A proline in a surface loop, flanked by leucine and asparagine, marks the site on this target, a PIN domain-containing protein from Chloroflexota. A 65-residue minibinder gathers around that loop. All complexes here are models, and the binding outcomes are predictions drawn from them.

Target sequence: MRWLWQTGQTWKSEMNGSATVIDASLAVKLVLPNPLRAQCRTVIDRLMHEGHKLIAPTLWTYETTSTVCKAIHFGHLTTEEGRRVLDHLARLGVQQIPPDETQNRRALEWSLRLKRVAAYDSYYLALAETFQCNLWTADRRLVNVVHLSWVRWAGEASE

Starting binder: MSDYRLSSEERRELFRRMLEALDLLSDPDASGAALGEAARFLRESSAFAARNPDAFRGADGEDWY

Computed backbone of the complex, before any changes:
Amino acid sequence: MRWLWQTGQTWKSEMNGSATVIDASLAVKLVLPNPLRAQCRTVIDRLMHEGHKLIAPTLWTYETTSTVCKAIHFGHLTTEEGRRVLDHLARLGVQQIPPDETQNRRALEWSLRLKRVAAYDSYYLALAETFQCNLWTADRRLVNVVHLSWVRWAGEASE
Amino acid sequence: MSDYRLSSEERRELFRRMLEALDLLSDPDASGAALGEAARFLRESSAFAARNPDAFRGADGEDWY
Repeated sequence: MRWLWQTGQTWKSEMNGSATVIDASLAVKLVLPNPLRAQCRTVIDRLMHEGHKLIAPTLWTYETTSTVCKAIHFGHLTTEEGRRVLDHLARLGVQQIPPDETQNRRALEWSLRLKRVAAYDSYYLALAETFQCNLWTADRRLVNVVHLSWVRWAGEASE
Repeated sequence: MSDYRLSSEERRELFRRMLEALDLLSDPDASGAALGEAARFLRESSAFAARNPDAFRGADGEDWY
């Protein structure tokens, strides 16, 4: 107990700085085989070296856990391996921020503006807008829809 | 779907090896040689996946993770 508290406190205190939103699509590409891992790793390494605090809506945890569940279901991972992947996702240190009334209204407005049927992606946009920071995503489709300078595709990164 | 480069067994093995490399990189007791080997594997497997983007496409055409 005490060693976990001490380790977590020291690590978090050293990451005081600008915030950056990352979504689940980027995070899972760090821990599961895919064509964009090198680019996603480059983005995360750069953000961490620059002292960025990685943040996301609490939705992030539901989405990443569901991706692991899917990988187990289709036989890519055993159950025990899935648990270890969750541990690696937790080690990214993404601070999850629950929504409030303001975030709900912003997410709804984004969904209406983009003519989307659901608000899930819009919570990432709302959070990045509120913190006036970038959103990094591995979902090219989202980037193509919003065309915003602060919504960045991880695939644009070079070494 | 245009190209399946990996069998189900090969894909399963790649998932397993990637997780082993990640475990080693997180292990405070790992030797410098083990860390180097893990990092090399991750770099080489990422390069392979980038050259072969269809390798992990599901049977129903789903994109990888």

The proline is target P33. The binder's first helix lies across it, while the second helix and the trailing loop meet neighboring surfaces. The starting design is the first running best, and replacements carry forward only when a variant improves on the running best.

## Variant 1: position 23

Is D to E at position 23 better, worse or a tie?

Result: Worse, by prediction. The longer side chain keeps the salt bridge to target R84 but trades a hydrogen bond with target H88 for simple contact. Aspartate's length seems to suit both partners.

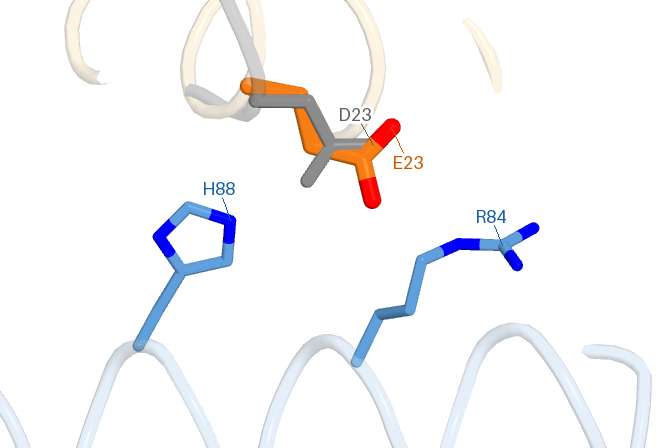
D to E at position 23, with the old side chain gray, the new one orange and target R84 and H88 blue. Here and below, any dashes link polar atoms that lie close in one sampled model; some don't hold up in repeat predictions, and the text doesn't count them.

## Variant 2: position 15

How does F to W at position 15 alter the interaction?

Result: The modelled interaction is diminished. Both rings touch target L32, P33, H76 and L77, but binder Y65 loses its backbone hydrogen bond with target K29. The extra bulk may disturb the binder's tail.

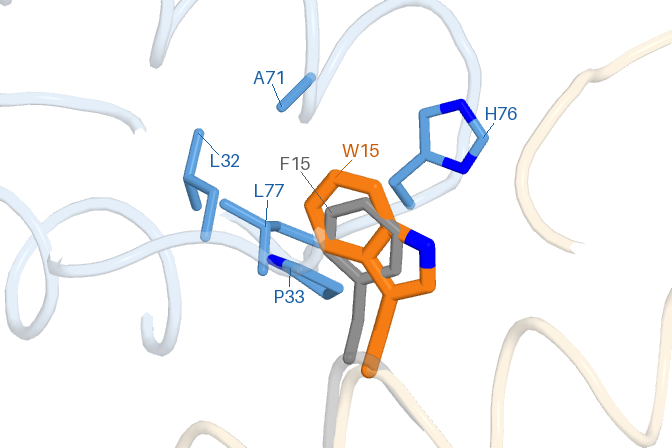
F to W at position 15, beside target L32, P33, H76 and L77.

## Variant 3: positions 12 and 16

What would you expect R to Y at position 12 and R to L at position 16 to do to binding?

Result: They are predicted to weaken it greatly. Binder R12 originally touches target H76 and pairs with target E81, which binder R16 grazes. The variant cannot be placed reliably, so its contacts are unknown; losing positive charge near E81 is a plausible cause.

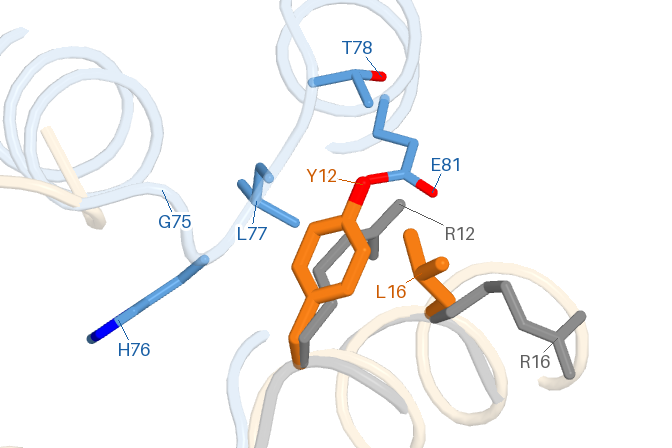
R to Y at position 12 and R to L at position 16, laid onto the earlier pose near target H76 and E81.

## Variant 4: positions 18 and 19

With M to L at position 18 and L to M at position 19, is binding increased, decreased or unchanged?

Result: Predicted binding is sharply decreased. In the running best, binder M18 meets target V31, L32, P33 and R37, and binder L19 meets target E81, R84 and V85. The swap yields no trustworthy arrangement, suggesting that shape matters beyond hydrophobicity.

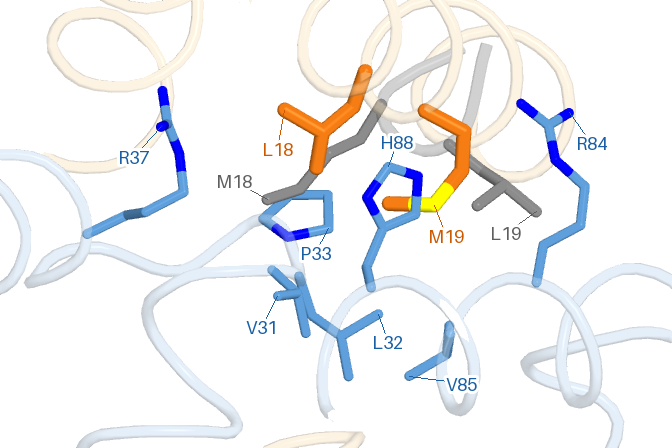
M to L at position 18 and L to M at position 19, near target V31, P33, R84 and V85.

## Variant 5: positions 19 and 42

Is L to M at position 19 with L to I at position 42 better, worse or a tie?

Result: Worse in the model. Position 19 loses target R84, and binder M18 slips off target V31, L32 and R37. Position 42 still touches R37. The first helix appears less well seated, though neither replacement is isolated.

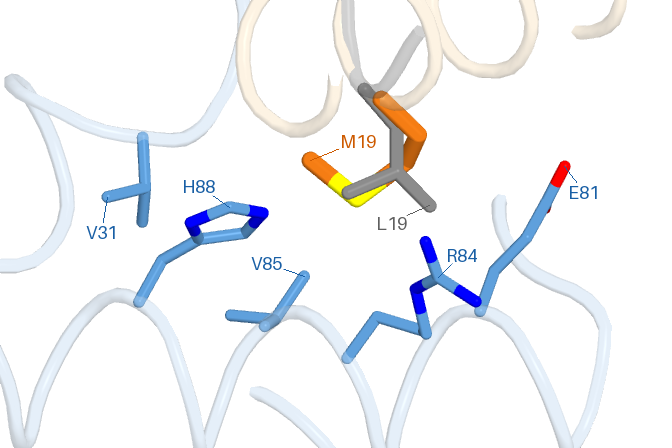
L to M at position 19, with target E81, R84 and V85.

## Variant 6: position 18

What does M to F at position 18 do to the interaction?

Result: The computed interaction is enhanced, giving a new running best. Phenylalanine reaches the same target residues, V31, L32, P33 and R37, and its rigid ring may fill the space better. Binder E62 also gains contact with target F74, and binder W64 with target P33.

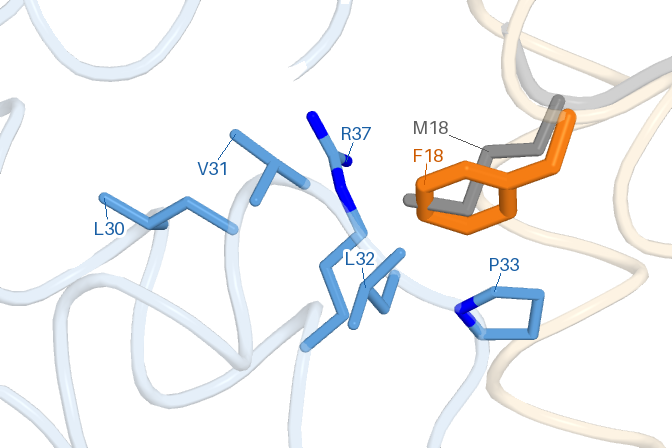
M to F at position 18, among target V31, L32, P33 and R37.

## Variant 7: position 46

How would you expect S to D at position 46 to affect binding?

Result: It is expected to strengthen it, and is kept. Serine's hydrogen bond to the target A38 backbone gives way to contact with A38 and a salt bridge to target R37. That charge pair probably helps. Binder R11 gains a hydrogen bond to target H76 and binder F56 reaches target N34 and P35, although the recent E62 and W64 contacts disappear.

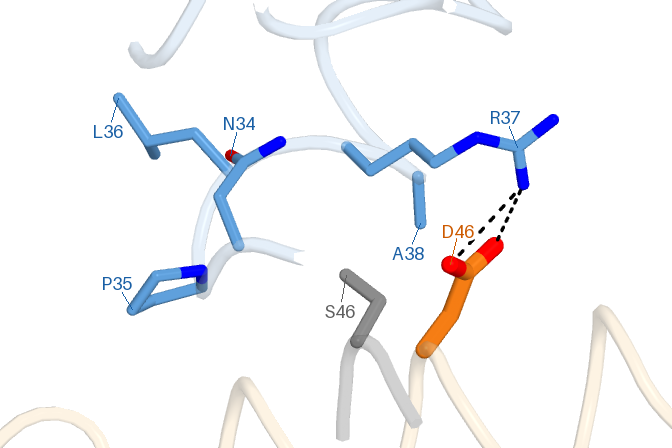
S to D at position 46, beside target R37 and A38.

## Variant 8: position 61

Does G to P at position 61 leave binding increased, decreased or unchanged?

Result: Decreased, as computed. Proline touches target V28 and L32, where glycine has no lasting partner. Despite other gains along the tail, binder Y65 loses its hold on target L32 and its hydrogen bond with target K29. A stiffer backbone may reroute the loop.

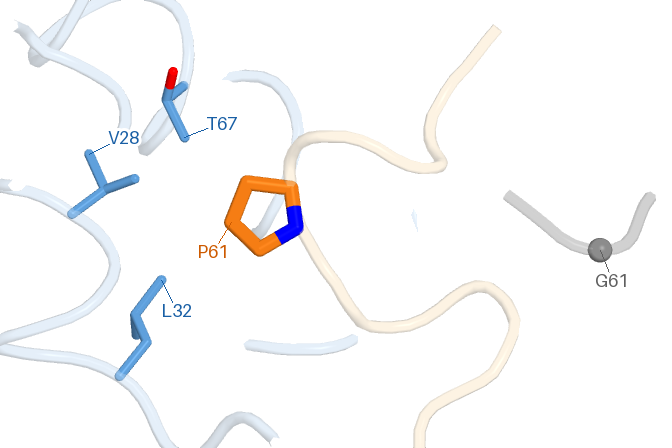
G to P at position 61, with the old binder laid onto the new pose near target V28, L32 and T67.

## Variant 9: positions 42 and 56

Better, worse or a tie: L to I at position 42 with F to W at position 56?

Result: Predicted to be worse. Position 42 only brushes target R37 either way. Position 56 keeps target P33 but loses N34 and P35, and binder L14 and F15 also lose contacts. Tryptophan may fit poorly, though isoleucine could contribute.

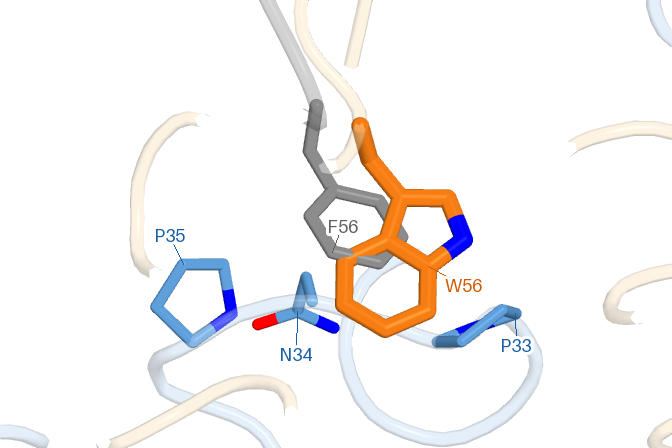
F to W at position 56, beside target P33, N34 and P35.

## Variant 10: position 20

How does E to D at position 20 alter the interaction?

Result: The modelled interaction is essentially unaltered, so E20 stays. Aspartate forms a salt bridge with target R84, which glutamate hardly reaches. The contacts do not explain why this brings no gain.

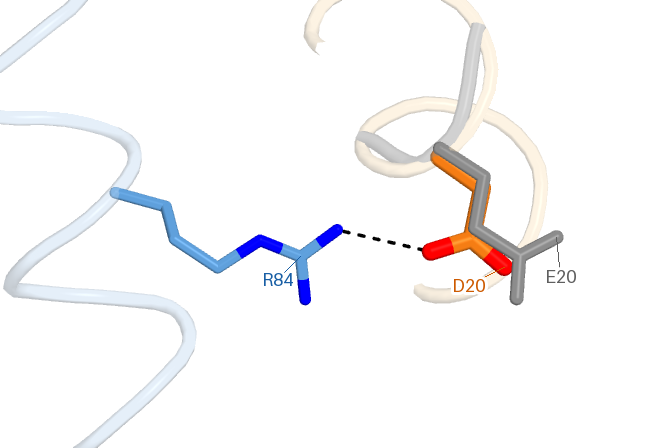
E to D at position 20, next to target R84.

## Variant 11: positions 11 and 58

What, if anything, should R to F at position 11 and G to D at position 58 do to binding?

Result: They are predicted to strengthen it, and both join the running best. Position 11 stays against target H76 without its hydrogen bond, while position 58 still has no consistent partner. Binder W64 gains contact with target K70 and F74, including a backbone hydrogen bond with K70. This may outweigh losses at binder S26 and Y65, but neither replacement can take sole credit.

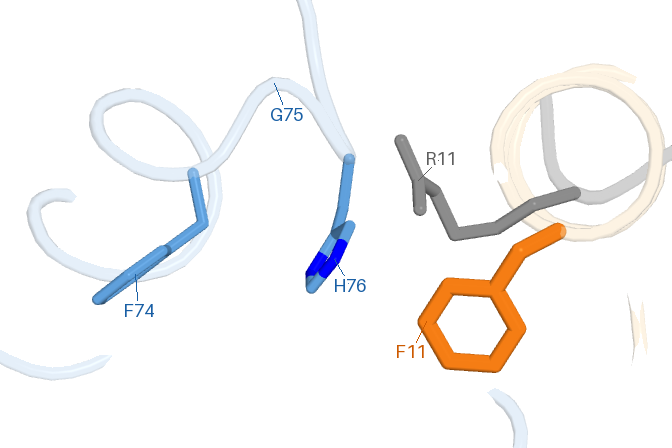
R to F at position 11, near target F74, G75 and H76.

## Variant 12: position 14

After L to K at position 14, is binding increased, decreased or unchanged?

Result: About unchanged in the prediction, so L14 stays. Lysine gives up leucine's contact with target P33, suggesting that this contact contributes little.

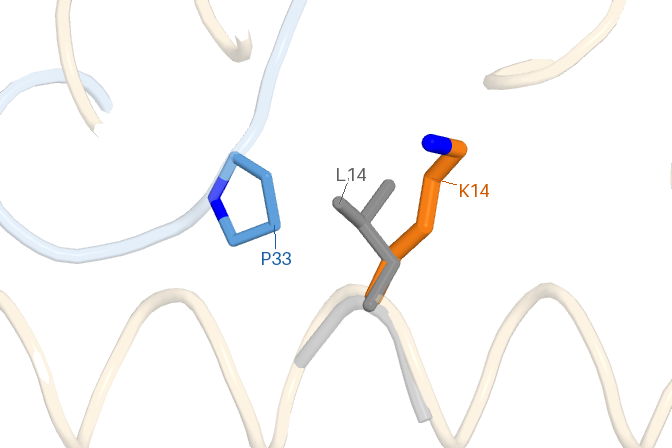
L to K at position 14, with target P33.

## Variant 13: position 16

Is R to L at position 16, on its own, better, worse or a tie?

Result: Worse, as modelled. Both side chains merely skim target E81, so the contacts offer no explanation. Longer-range attraction to that acid may favor arginine.

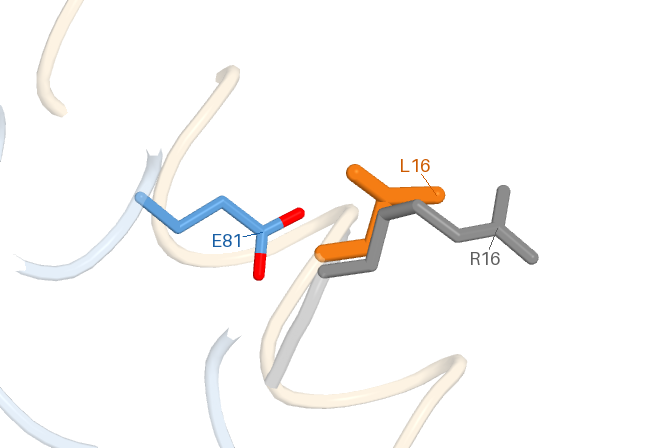
R to L at position 16, near target E81.

## Variant 14: positions 19 and 65

How do L to Q at position 19 and Y to P at position 65 alter the interaction?

Result: The predicted interaction is greatly diminished. Glutamine leaves target E81, R84 and V85 to hydrogen bond with target H88 and the V31 backbone. Proline touches target V28, L32 and N34 but lacks tyrosine's reach to T67, K70, A71 and H76. Either loss could be costly.

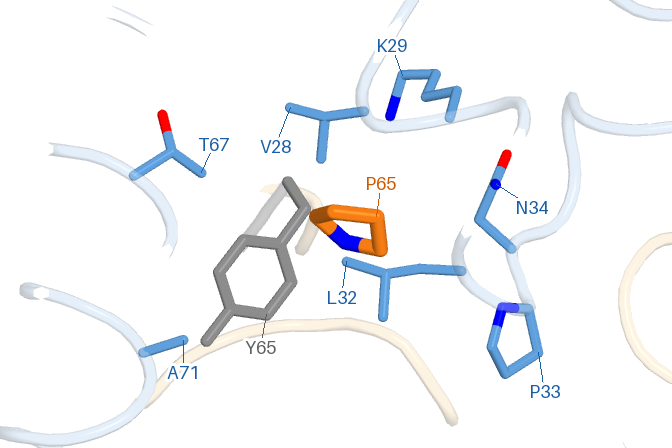
Y to P at position 65, among target V28, K29, L32, T67 and A71.

## Variant 15: position 15

What would you expect F to Q at position 15 to do to binding?

Result: It is expected to weaken it. Glutamine retains target P33 and H76 but loses L32 and L77, leucines that presumably prefer a nonpolar ring.

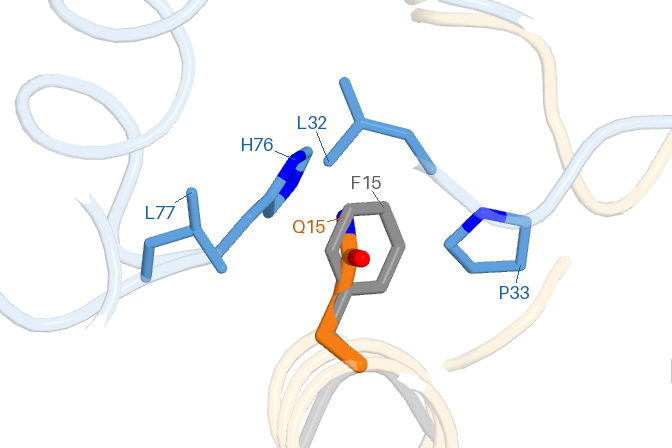
F to Q at position 15, beside target L32, P33, H76 and L77.

## Variant 16: position 11

With F to V at position 11, is binding increased, decreased or unchanged?

Result: Computed binding is roughly unchanged, so F11 stays. Valine also rests against target H76, implying that an aromatic ring is unnecessary here.

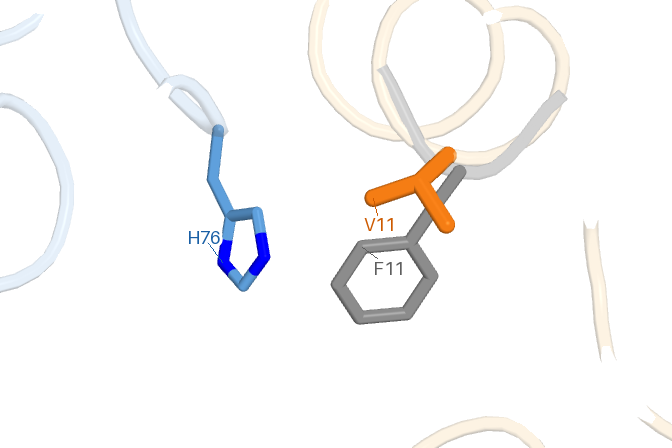
F to V at position 11, next to target H76.

## Variant 17: positions 50 and 56

Is A to I at position 50 with F to V at position 56 better, worse or a tie?

Result: Far worse, by prediction. Isoleucine meets target P35 more fully than alanine, but valine loses target P33 and N34, and binder P53 loses P35. Reduced coverage of the loop is a likely cause, though the two effects cannot be separated.

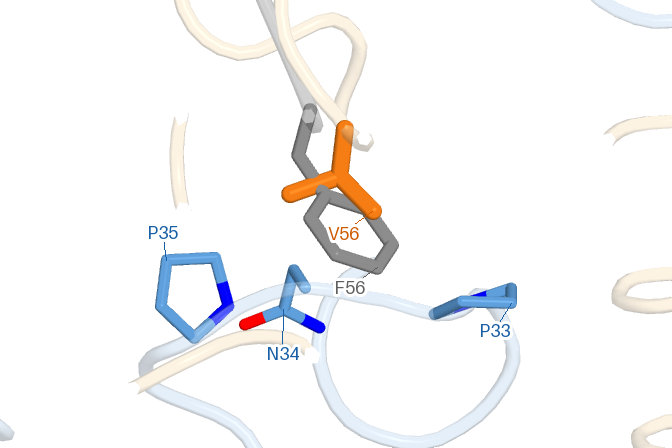
F to V at position 56, beside target P33, N34 and P35.

## What the target wants

The overall best is variant 11, predicted to be far better than the start. It carries R to F at position 11, M to F at position 18, S to D at position 46 and G to D at position 58.

Final binder: MSDYRLSSEEFRELFRRFLEALDLLSDPDASGAALGEAARFLRESDAFAARNPDAFRDADGEDWY

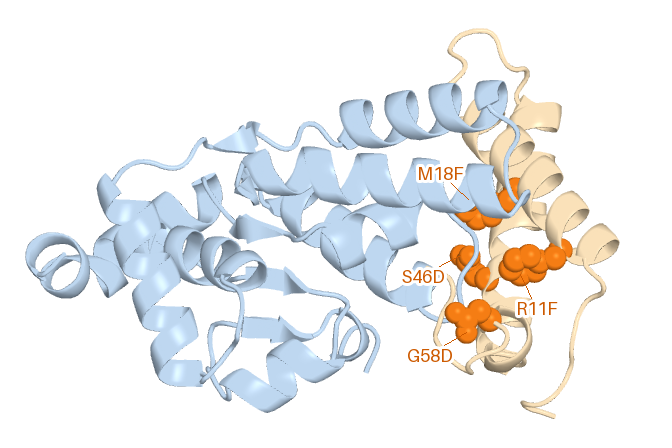
The final complex, with the target pale blue, the binder pale orange and side chains that differ from the start as orange spheres.

The predictions favor phenylalanines at binder positions 15, 18 and 56, surrounding target P33. Around them, they favor matched charges: binder D46 with target R37, binder D23 with target R84, and binder R12 and R16 near target E81. Binder L19 against target V85 and Y65 in the tail also appear worth keeping, although positions 12, 19, 56 and 65 are tested only in paired replacements. Positions 11, 14 and 20 allow some variety.

The predictions disfavor a bulkier or polar residue at position 15, a longer acid at 23, leucine at 16, proline at 61 and probably a larger or smaller side chain at 56. New contacts are best avoided when they cost the binder its close fit around the target's proline loop.